A binder to this site on the bacterial sporulation protein YabP faced a mixed chemical problem. The surface, mostly strand with a short helical stretch, set valines, a leucine and a phenylalanine among acidic side chains and backbone groups. Covering the greasy parts meant also stripping water from polar atoms that would need new partners.

Target sequence: MEEKVRVKRPHRLNMEDRKRIDFTGITDVVSFDPVKVVLESDYGHITIKGEGLHVNRLSVEKGELDLDGRVDSVCYSEAGMKNKQDSFMSRLLR

Starting nanobody sequence: QVQLVESGGGLVQPGRSLRLSCAASGYISSNGFRAWYRQAPGKQRELVASIIGGQPIDYADSVKGRFTISRDNGKNTVYLQMNSLKPEDTAVYYCNVALGSYWGQGTQVTVSS

Predicted structure:
Amino acid sequence: MEEKVRVKRPHRLNMEDRKRIDFTGITDVVSFDPVKVVLESDYGHITIKGEGLHVNRLSVEKGELDLDGRVDSVCYSEAGMKNKQDSFMSRLLR
Amino acid sequence: QVQLVESGGGLVQPGRSLRLSCAASGYISSNGFRAWYRQAPGKQRELVASIIGGQPIDYADSVKGRFTISRDNGKNTVYLQMNSLKPEDTAVYYCNVALGSYWGQGTQVTVSS
């Protein structure tokens, strides 16, 4: 039997000149269009609004996403997960 | 509950084409991330192609020029057009959402004489 204590992915945001925004700890790219991007993280939904937003780089393994384009806002919300992730079975302390 | 259903696999001769489909239910994605992976016997599962929005993001080097990922806006469905199939493409093909978090059951593709 395998159970894990659930550990949130470390999440960081770096924005440069409102022309590039880079994230770590991303668990999904929920929706994408050039003026609005919605991401999922262990710290909630992240809504990025802007213009000309496009993907510069994606690392699925690391949960990293780099976007280029003008950034107008970044908003976190507790949107709740519409689709439950499968529960991680917690690894029992031994 | 998220459910991904792959279809379109089968047994084909080398040089032929197949089109795989991945329909999702219980997961709403407006042009979000979707990917195809494959796993051949005795090998690790590998990324074949990925798409965000209307643009493909990555293709495995071994399939570039032969495979095309695409999506139908409004149907929550992503496709993999596989042309010029080779025996090396034989694998179970899996649809993936949420950056590796949710997988379908897979569809078998066998390329053999």

Structures and outcomes alike were computed, with each effect taken from a comparison of predicted interfaces, and nothing was measured. Residues are numbered sequentially along each chain, without an antibody numbering scheme.

In the starting model, the nanobody's CDR1 ran along a target strand, with Ser30 and Phe33 making backbone hydrogen bonds to it. From CDR2, Ile52 and Ile57 met the target's Val55, while Ala98 and Leu99 of CDR3 lay against the target's Asp28. Each trial mutated the running best, initially this design, and was compared with it.

## Trial 1

The combination p.Tyr27Arg + p.Gly32Asn + p.Ser101Gly + p.Tyr102Arg ranked far worse. In CDR1, Tyr27 had hydrogen-bonded to the target's Asp28 and rested against it, while Gly32 had skimmed the target strand. Arginine might seem a natural partner for aspartate, but the variant could not be placed reliably, leaving no new contacts to interpret.

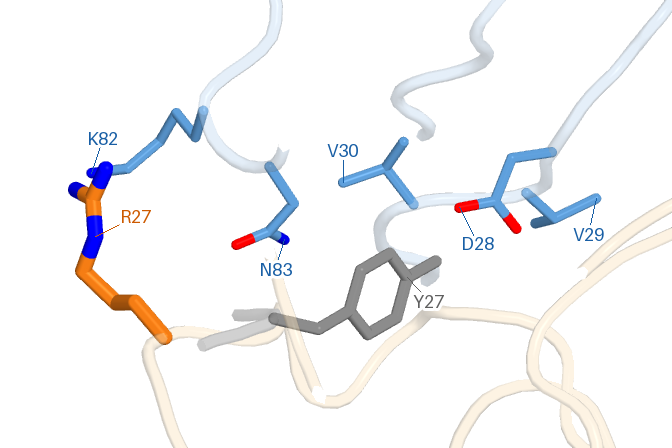
The p.Tyr27Arg mutation overlaid on the earlier pose near target Asp28 and Val30, with the old side chain gray, the new one orange and target residues blue. The close-ups each come from a single predicted structure, whose polar contacts are dashed; the discussion ignores those that don't recur across predictions.

## Trial 2

With p.Ser29Ile + p.Gly32Ile + p.Phe33Glu, all in CDR1, the design ranked far worse and its position became uncertain. Isoleucine lacks the hydroxyl that Ser29 could offer the backbone of the target's Val30. Glutamate brought charge where Phe33 had covered the target's Val29, Leu58 and Val60, plausibly a costly exchange.

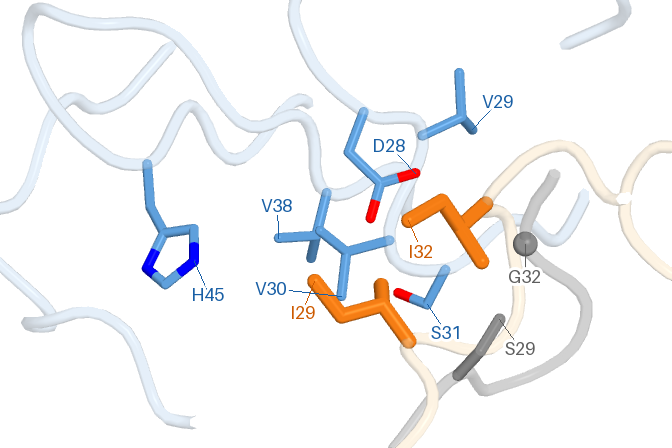
The p.Ser29Ile + p.Gly32Ile mutations overlaid on the earlier pose beside target Val29, Val30 and Ser31.

## Trial 3

Next, p.Phe33Leu + p.Gly100Ser + p.Tyr102Ser ranked far worse. The binder's Leu33 kept the backbone bond to the target's Val29 but no longer reached target Val60, and neither new CDR3 serine found a steady partner. As the pose shifted, the binder's Ile52 and Leu99 also lost some packing, so thinner hydrophobic coverage was a likely cause.

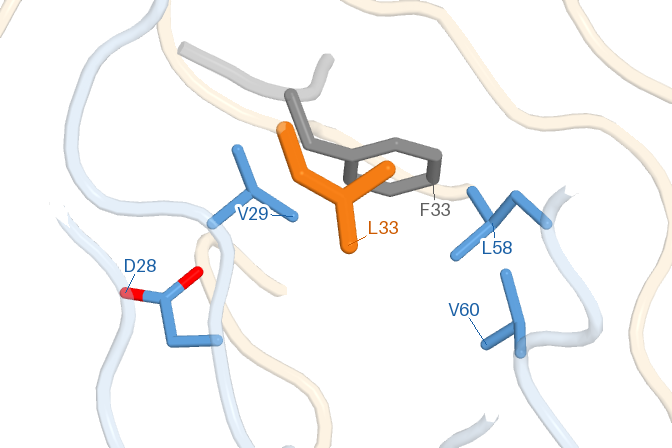
The p.Phe33Leu mutation with target Val29, Leu58 and Val60.

## Trial 4

On its own, p.Ile52Val ranked better and became the running best. This CDR2 residue had touched the target's Val29, Phe32 and Val55; valine, shorter by a carbon, kept Phe32 and Val55. The smaller branched side chain may have fitted more comfortably, although the contacts alone did not explain the gain.

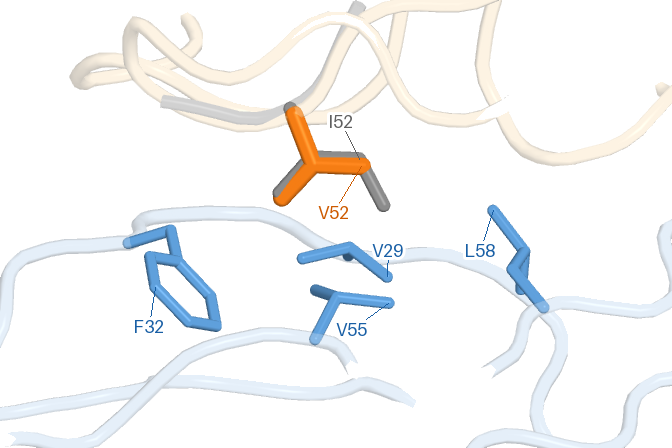
The p.Ile52Val mutation among target Val29, Phe32 and Val55.

## Trial 5

The variant p.Ile28Thr + p.Ala98Ile + p.Leu99Met ranked worse. In CDR3, Ile98 still lay against the target's Asp28, and Met99 made a backbone hydrogen bond to it but lost leucine's contact with target Ile26. The binder also moved, surrendering the bonds from its Ser30 to target Val30 and Ser31 while its Asn31 gained one to target Phe32. The losses apparently outweighed the gains.

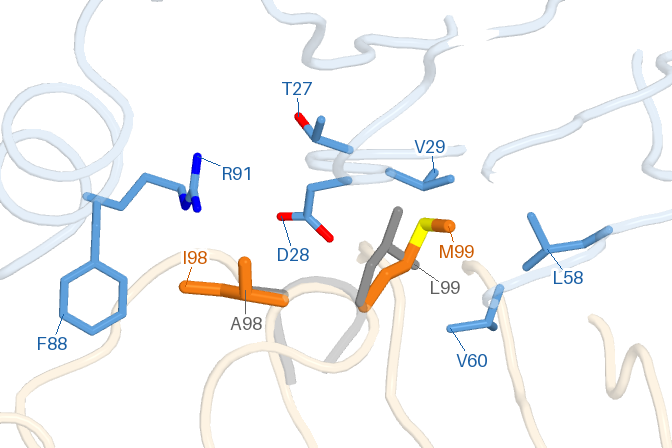
The p.Ala98Ile + p.Leu99Met mutations near target Thr27, Asp28 and Leu58, with the old binder overlaid on the new pose.

## Trial 6

Together, p.Asn31Ile + p.Gly53Trp + p.Ile57Tyr + p.Leu99Ser ranked far worse, with no dependable binding mode. Leu99 of the binder had spanned the target's Ile26, Thr27, Asp28, Leu58 and Val60, a surface that small, polar serine could hardly cover. Tryptophan replacing the CDR2 glycine beside the target's Phe32 was another suspect.

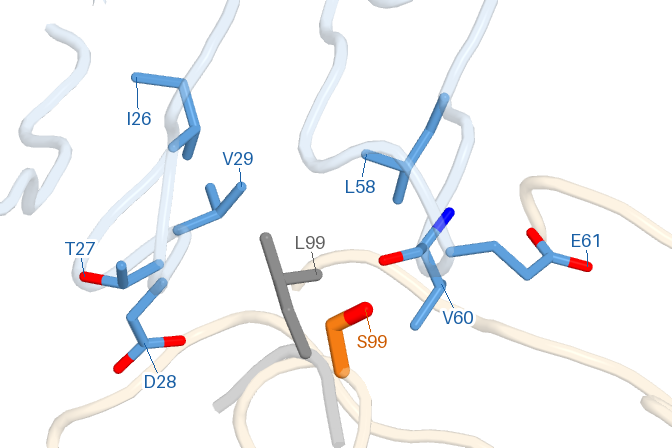
The p.Leu99Ser mutation overlaid on the earlier pose near target Ile26, Leu58 and Val60.

## Trial 7

A far worse ranking followed p.Gly32Glu + p.Gly53Tyr + p.Ala98Val + p.Ser101Thr. Both binder glycines had sat just within reach of the target, and Ala98 had rested on the target's Asp28. The prediction settled on no clear complex. Glycine allows close approach and unusual backbone angles, and either might have been lost here.

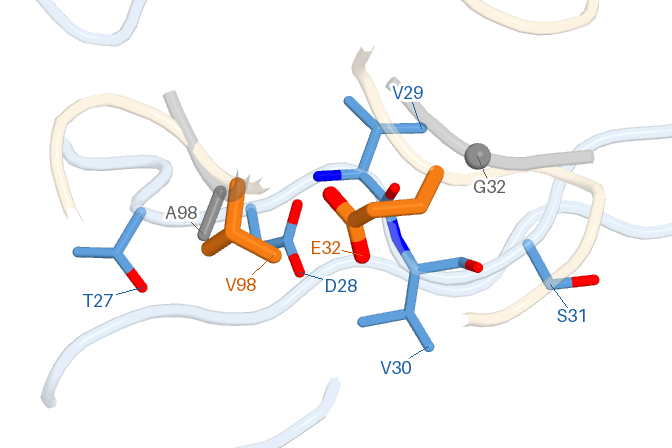
The p.Gly32Glu + p.Ala98Val mutations overlaid on the earlier pose along target Asp28, Val29 and Val30.

## Trial 8

The set p.Ser29Leu + p.Gly32Lys + p.Phe33Tyr + p.Leu99Trp ranked far worse and could not be positioned with confidence. It enlarged both binder side chains that shared the target's Leu58 and Val60, those at 33 and 99, so crowding was conceivable. Yet it also replaced the binder's Gly32, as had several earlier variants without a clear pose.

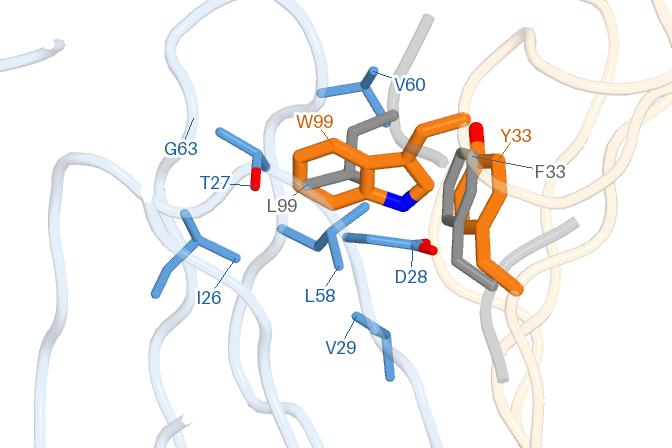
The p.Phe33Tyr + p.Leu99Trp mutations with target Val29, Leu58 and Val60.

## Trial 9

Introducing p.Ser30Asn + p.Phe33Tyr + p.Gly53Pro + p.Ser101Tyr gave a design that ranked far worse. The binder's Ser30 had bonded through its backbone to the target's Val30, Ser31 and Phe32, but no trustworthy pose showed what asparagine did. A hydroxyl on the hydrophobic ring at binder position 33, or rigid proline in CDR2, could each have been unwelcome.

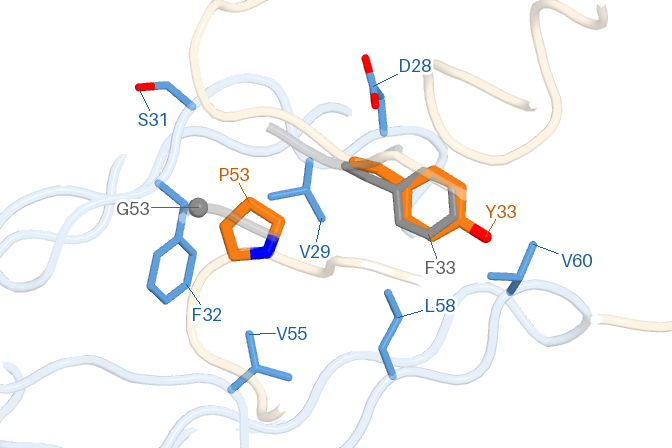
The p.Phe33Tyr + p.Gly53Pro mutations overlaid on the earlier pose near target Val29, Phe32 and Leu58.

## Trial 10

Combining p.Ile28Leu + p.Ile57Asn + p.Ser101Arg ranked worse. In CDR2, Asn57 traded isoleucine's packing on the target's Val55 for contact with target Leu58, including a hydrogen bond to its backbone. In CDR3, Arg101 formed a salt bridge with the target's Glu40. However, the binder's Ser29 and Ser30 lost their bonds to target Val30, and its Phe33 stopped packing against target Val29. The new polar contacts seemingly could not compensate for a loosened CDR1.

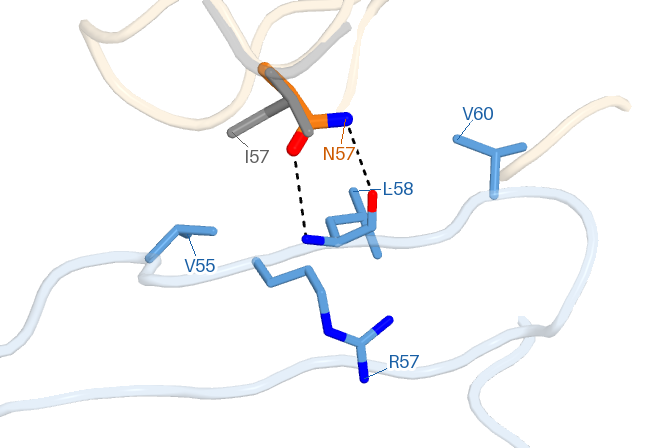
The p.Ile57Asn mutation near target Val55 and Leu58, with the old binder overlaid on the new pose.

## Trial 11

The design carrying p.Asn31Asp + p.Val52Leu + p.Asp58Glu + p.Ala98Leu ranked far worse and lacked a credible pose. Leucine added bulk where the binder's Val52 had met the target's Phe32 and Val55, and where its Ala98 had met target Asp28. Aspartate also added negative charge facing an already acidic site. These possibilities could not be separated.

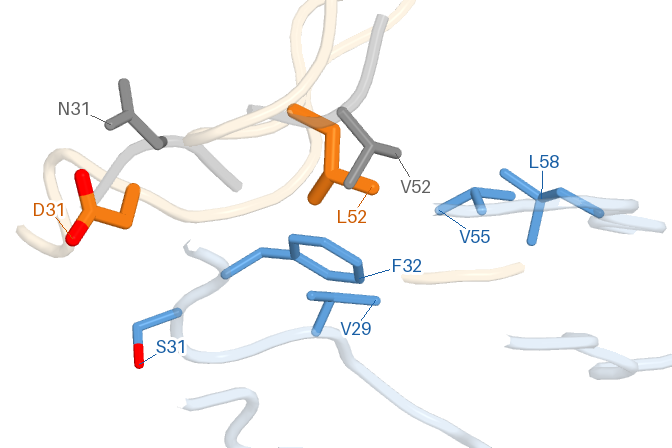
The p.Asn31Asp + p.Val52Leu mutations with target Ser31, Phe32 and Val55.

## Trial 12

The single mutation p.Ala98Arg ranked about the same, so the running best stood. Arginine retained alanine's contact with the target's Asp28 and added a salt bridge to target Glu40. In the shifted pose, the binder's Asn31 and Gln55 gained contacts while its Tyr27 and Ser30 lost hydrogen bonds, suggesting an even trade. This CDR3 position could evidently accept a long side chain.

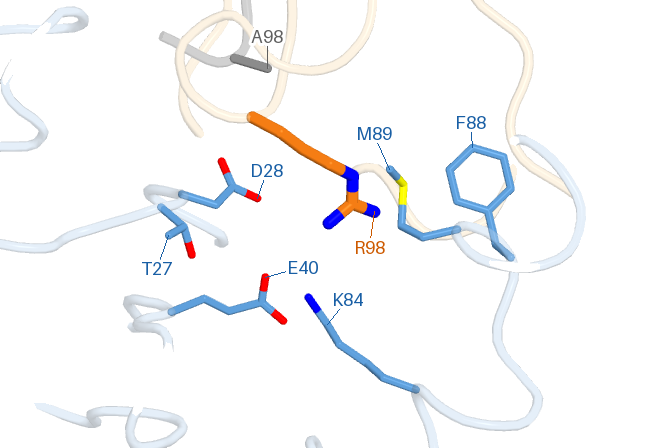
The p.Ala98Arg mutation with target Asp28 and Glu40.

## Trial 13

With p.Ser29Glu + p.Phe33Leu + p.Asp58Gly, the design ranked far worse. The binder's Glu29 lost serine's hydrogen bond to the target's Val30, and its Leu33 held target Val29 but left Leu58 and Val60. The pose changed, and although the binder's Leu47 picked up target Val60 and its Asn31 engaged target Phe32, its Tyr27 and Ser30 lost bonds. Again, leucine appeared to be a poor stand-in for the ring.

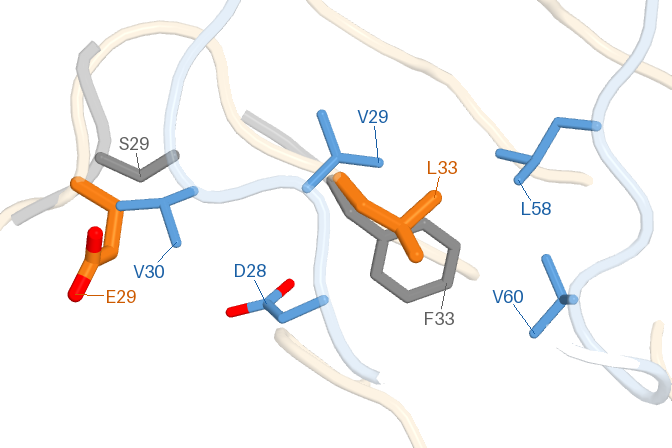
The p.Ser29Glu + p.Phe33Leu mutations near target Val29, Val30 and Leu58, with the old binder overlaid on the new pose.

## Trial 14

The combination p.Pro56Val + p.Leu99Phe + p.Gly100Tyr ranked better and was carried forward. In CDR3, Phe99 kept all of leucine's partners and added the target's Val29. Tyr100 lay against the target's helical Val60 and Glu61, where glycine had only brushed Val60. Val56 in CDR2 made no steady contact.

The binder resettled: its Tyr27, Ser29 and Ser30 lost hydrogen bonds, while its Asn31 engaged target Ser31 and Phe32 and its Gln55 met target Val55. Broader aromatic coverage probably outweighed the lost bonds, though no mutation was tested alone.

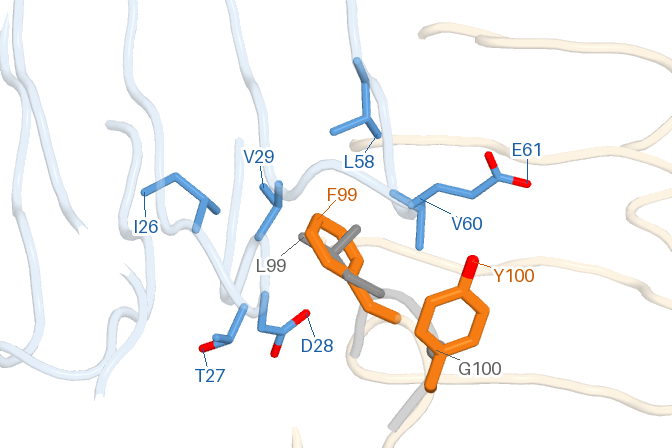
The p.Leu99Phe + p.Gly100Tyr mutations with target Val29, Leu58, Val60 and Glu61.

## Trial 15

Adding p.Ile28Val + p.Ser30Thr + p.Asp58Glu + p.Ser101Lys gave a design that ranked better and became the running best. In CDR3, Lys101 formed a salt bridge with the target's Glu40 where serine had lacked a partner. The binder's Val28 only grazed target Val30, and its Thr30 and Glu58 made no steady contact, yet its Tyr27 and Ser29 recovered their hydrogen bonds to target Asp28 and Val30. Unlike in trials 10 and 12, the salt bridge came with a better-attached CDR1, which may explain the difference.

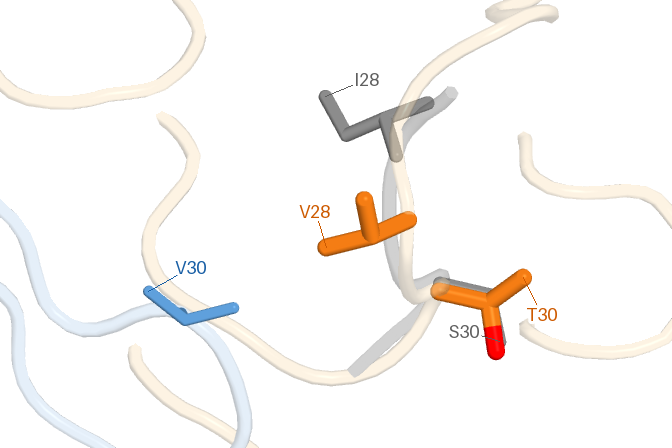
The p.Ile28Val + p.Ser30Thr mutations beside target Val30.

## Trial 16

Alone, p.Phe99Tyr left the ranking essentially unchanged and was not kept. The binder's tyrosine preserved phenylalanine's packing against the target's Ile26, Thr27, Asp28, Val29 and Val60 but lost target Leu58. The ring seemed to do the work, with the hydroxyl tolerated but adding nothing evident.

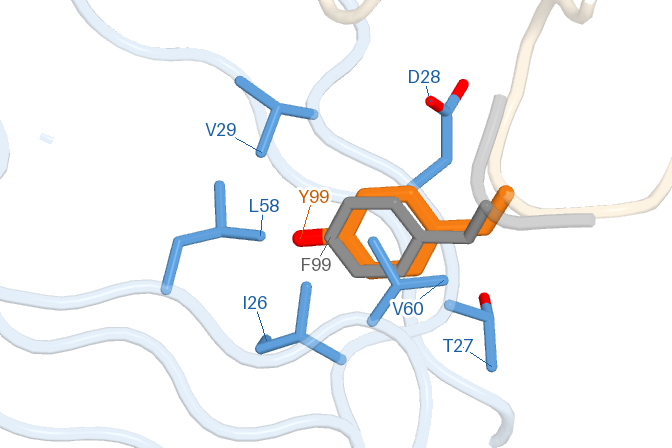
The p.Phe99Tyr mutation among target Ile26, Val29, Leu58 and Val60.

## Trial 17

The variant p.Tyr27Pro + p.Phe33Leu + p.Ile57Phe ranked far worse. Proline removed the binder tyrosine's hydrogen bond to the target's Asp28 and its packing against target Val30. The binder's Leu33 again missed target Val60, and its Asn31 lost packing on target Ser31. Since Phe57 kept isoleucine's partners, target Val55 and Leu58, the CDR1 mutations were the likelier cause.

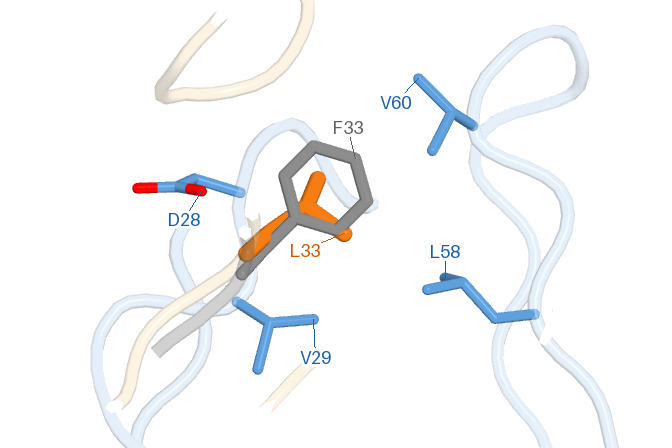
The p.Phe33Leu mutation with target Val29, Leu58 and Val60.

## The resulting design

The best design came from trial 15 and accumulated the mutations of trials 4, 14 and 15. It ranked far better than the start, with a confidently predicted interface.

Final nanobody sequence: QVQLVESGGGLVQPGRSLRLSCAASGYVSTNGFRAWYRQAPGKQRELVASIVGGQVIEYADSVKGRFTISRDNGKNTVYLQMNSLKPEDTAVYYCNVAFYKYWGQGTQVTVSS

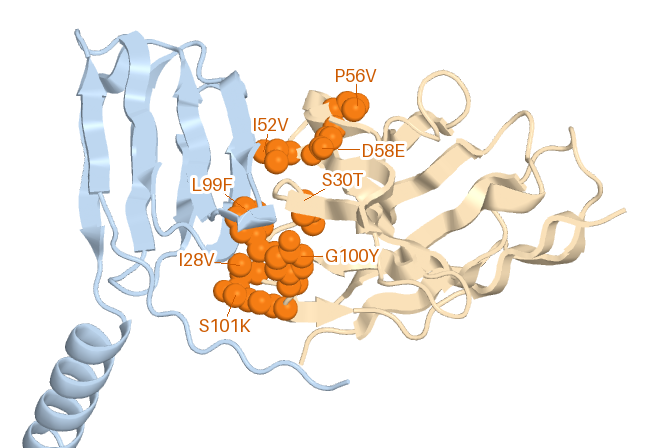
The whole final complex, with the target pale blue, the binder pale orange and side chains that differ from the start as orange spheres.

The predictions favored aromatic cover over the target's Val29, Leu58 and Val60: phenylalanine at binder position 33, phenylalanine or tyrosine at 99, and tyrosine at 100 extending to target Glu61. Beside the target's Phe32 and Val55, they preferred valine to isoleucine at binder position 52, with the binder's Gln55 and Ile57 completing that edge.

Along the target strand, they favored intact hydrogen bonding, from the binder's Tyr27 to target Asp28 and from its Ser29, Asn31 and Phe33 to the backbone of target Val30, Phe32 and Val29, respectively. Lysine at binder position 101 suited the target's Glu40, but that salt bridge accompanied a gain only when CDR1 held on.

The mutations to avoid were those replacing the binder's Phe33, Gly32 or Gly53. Every such variant ranked far worse, although each also carried other mutations, so the blame remained an inference.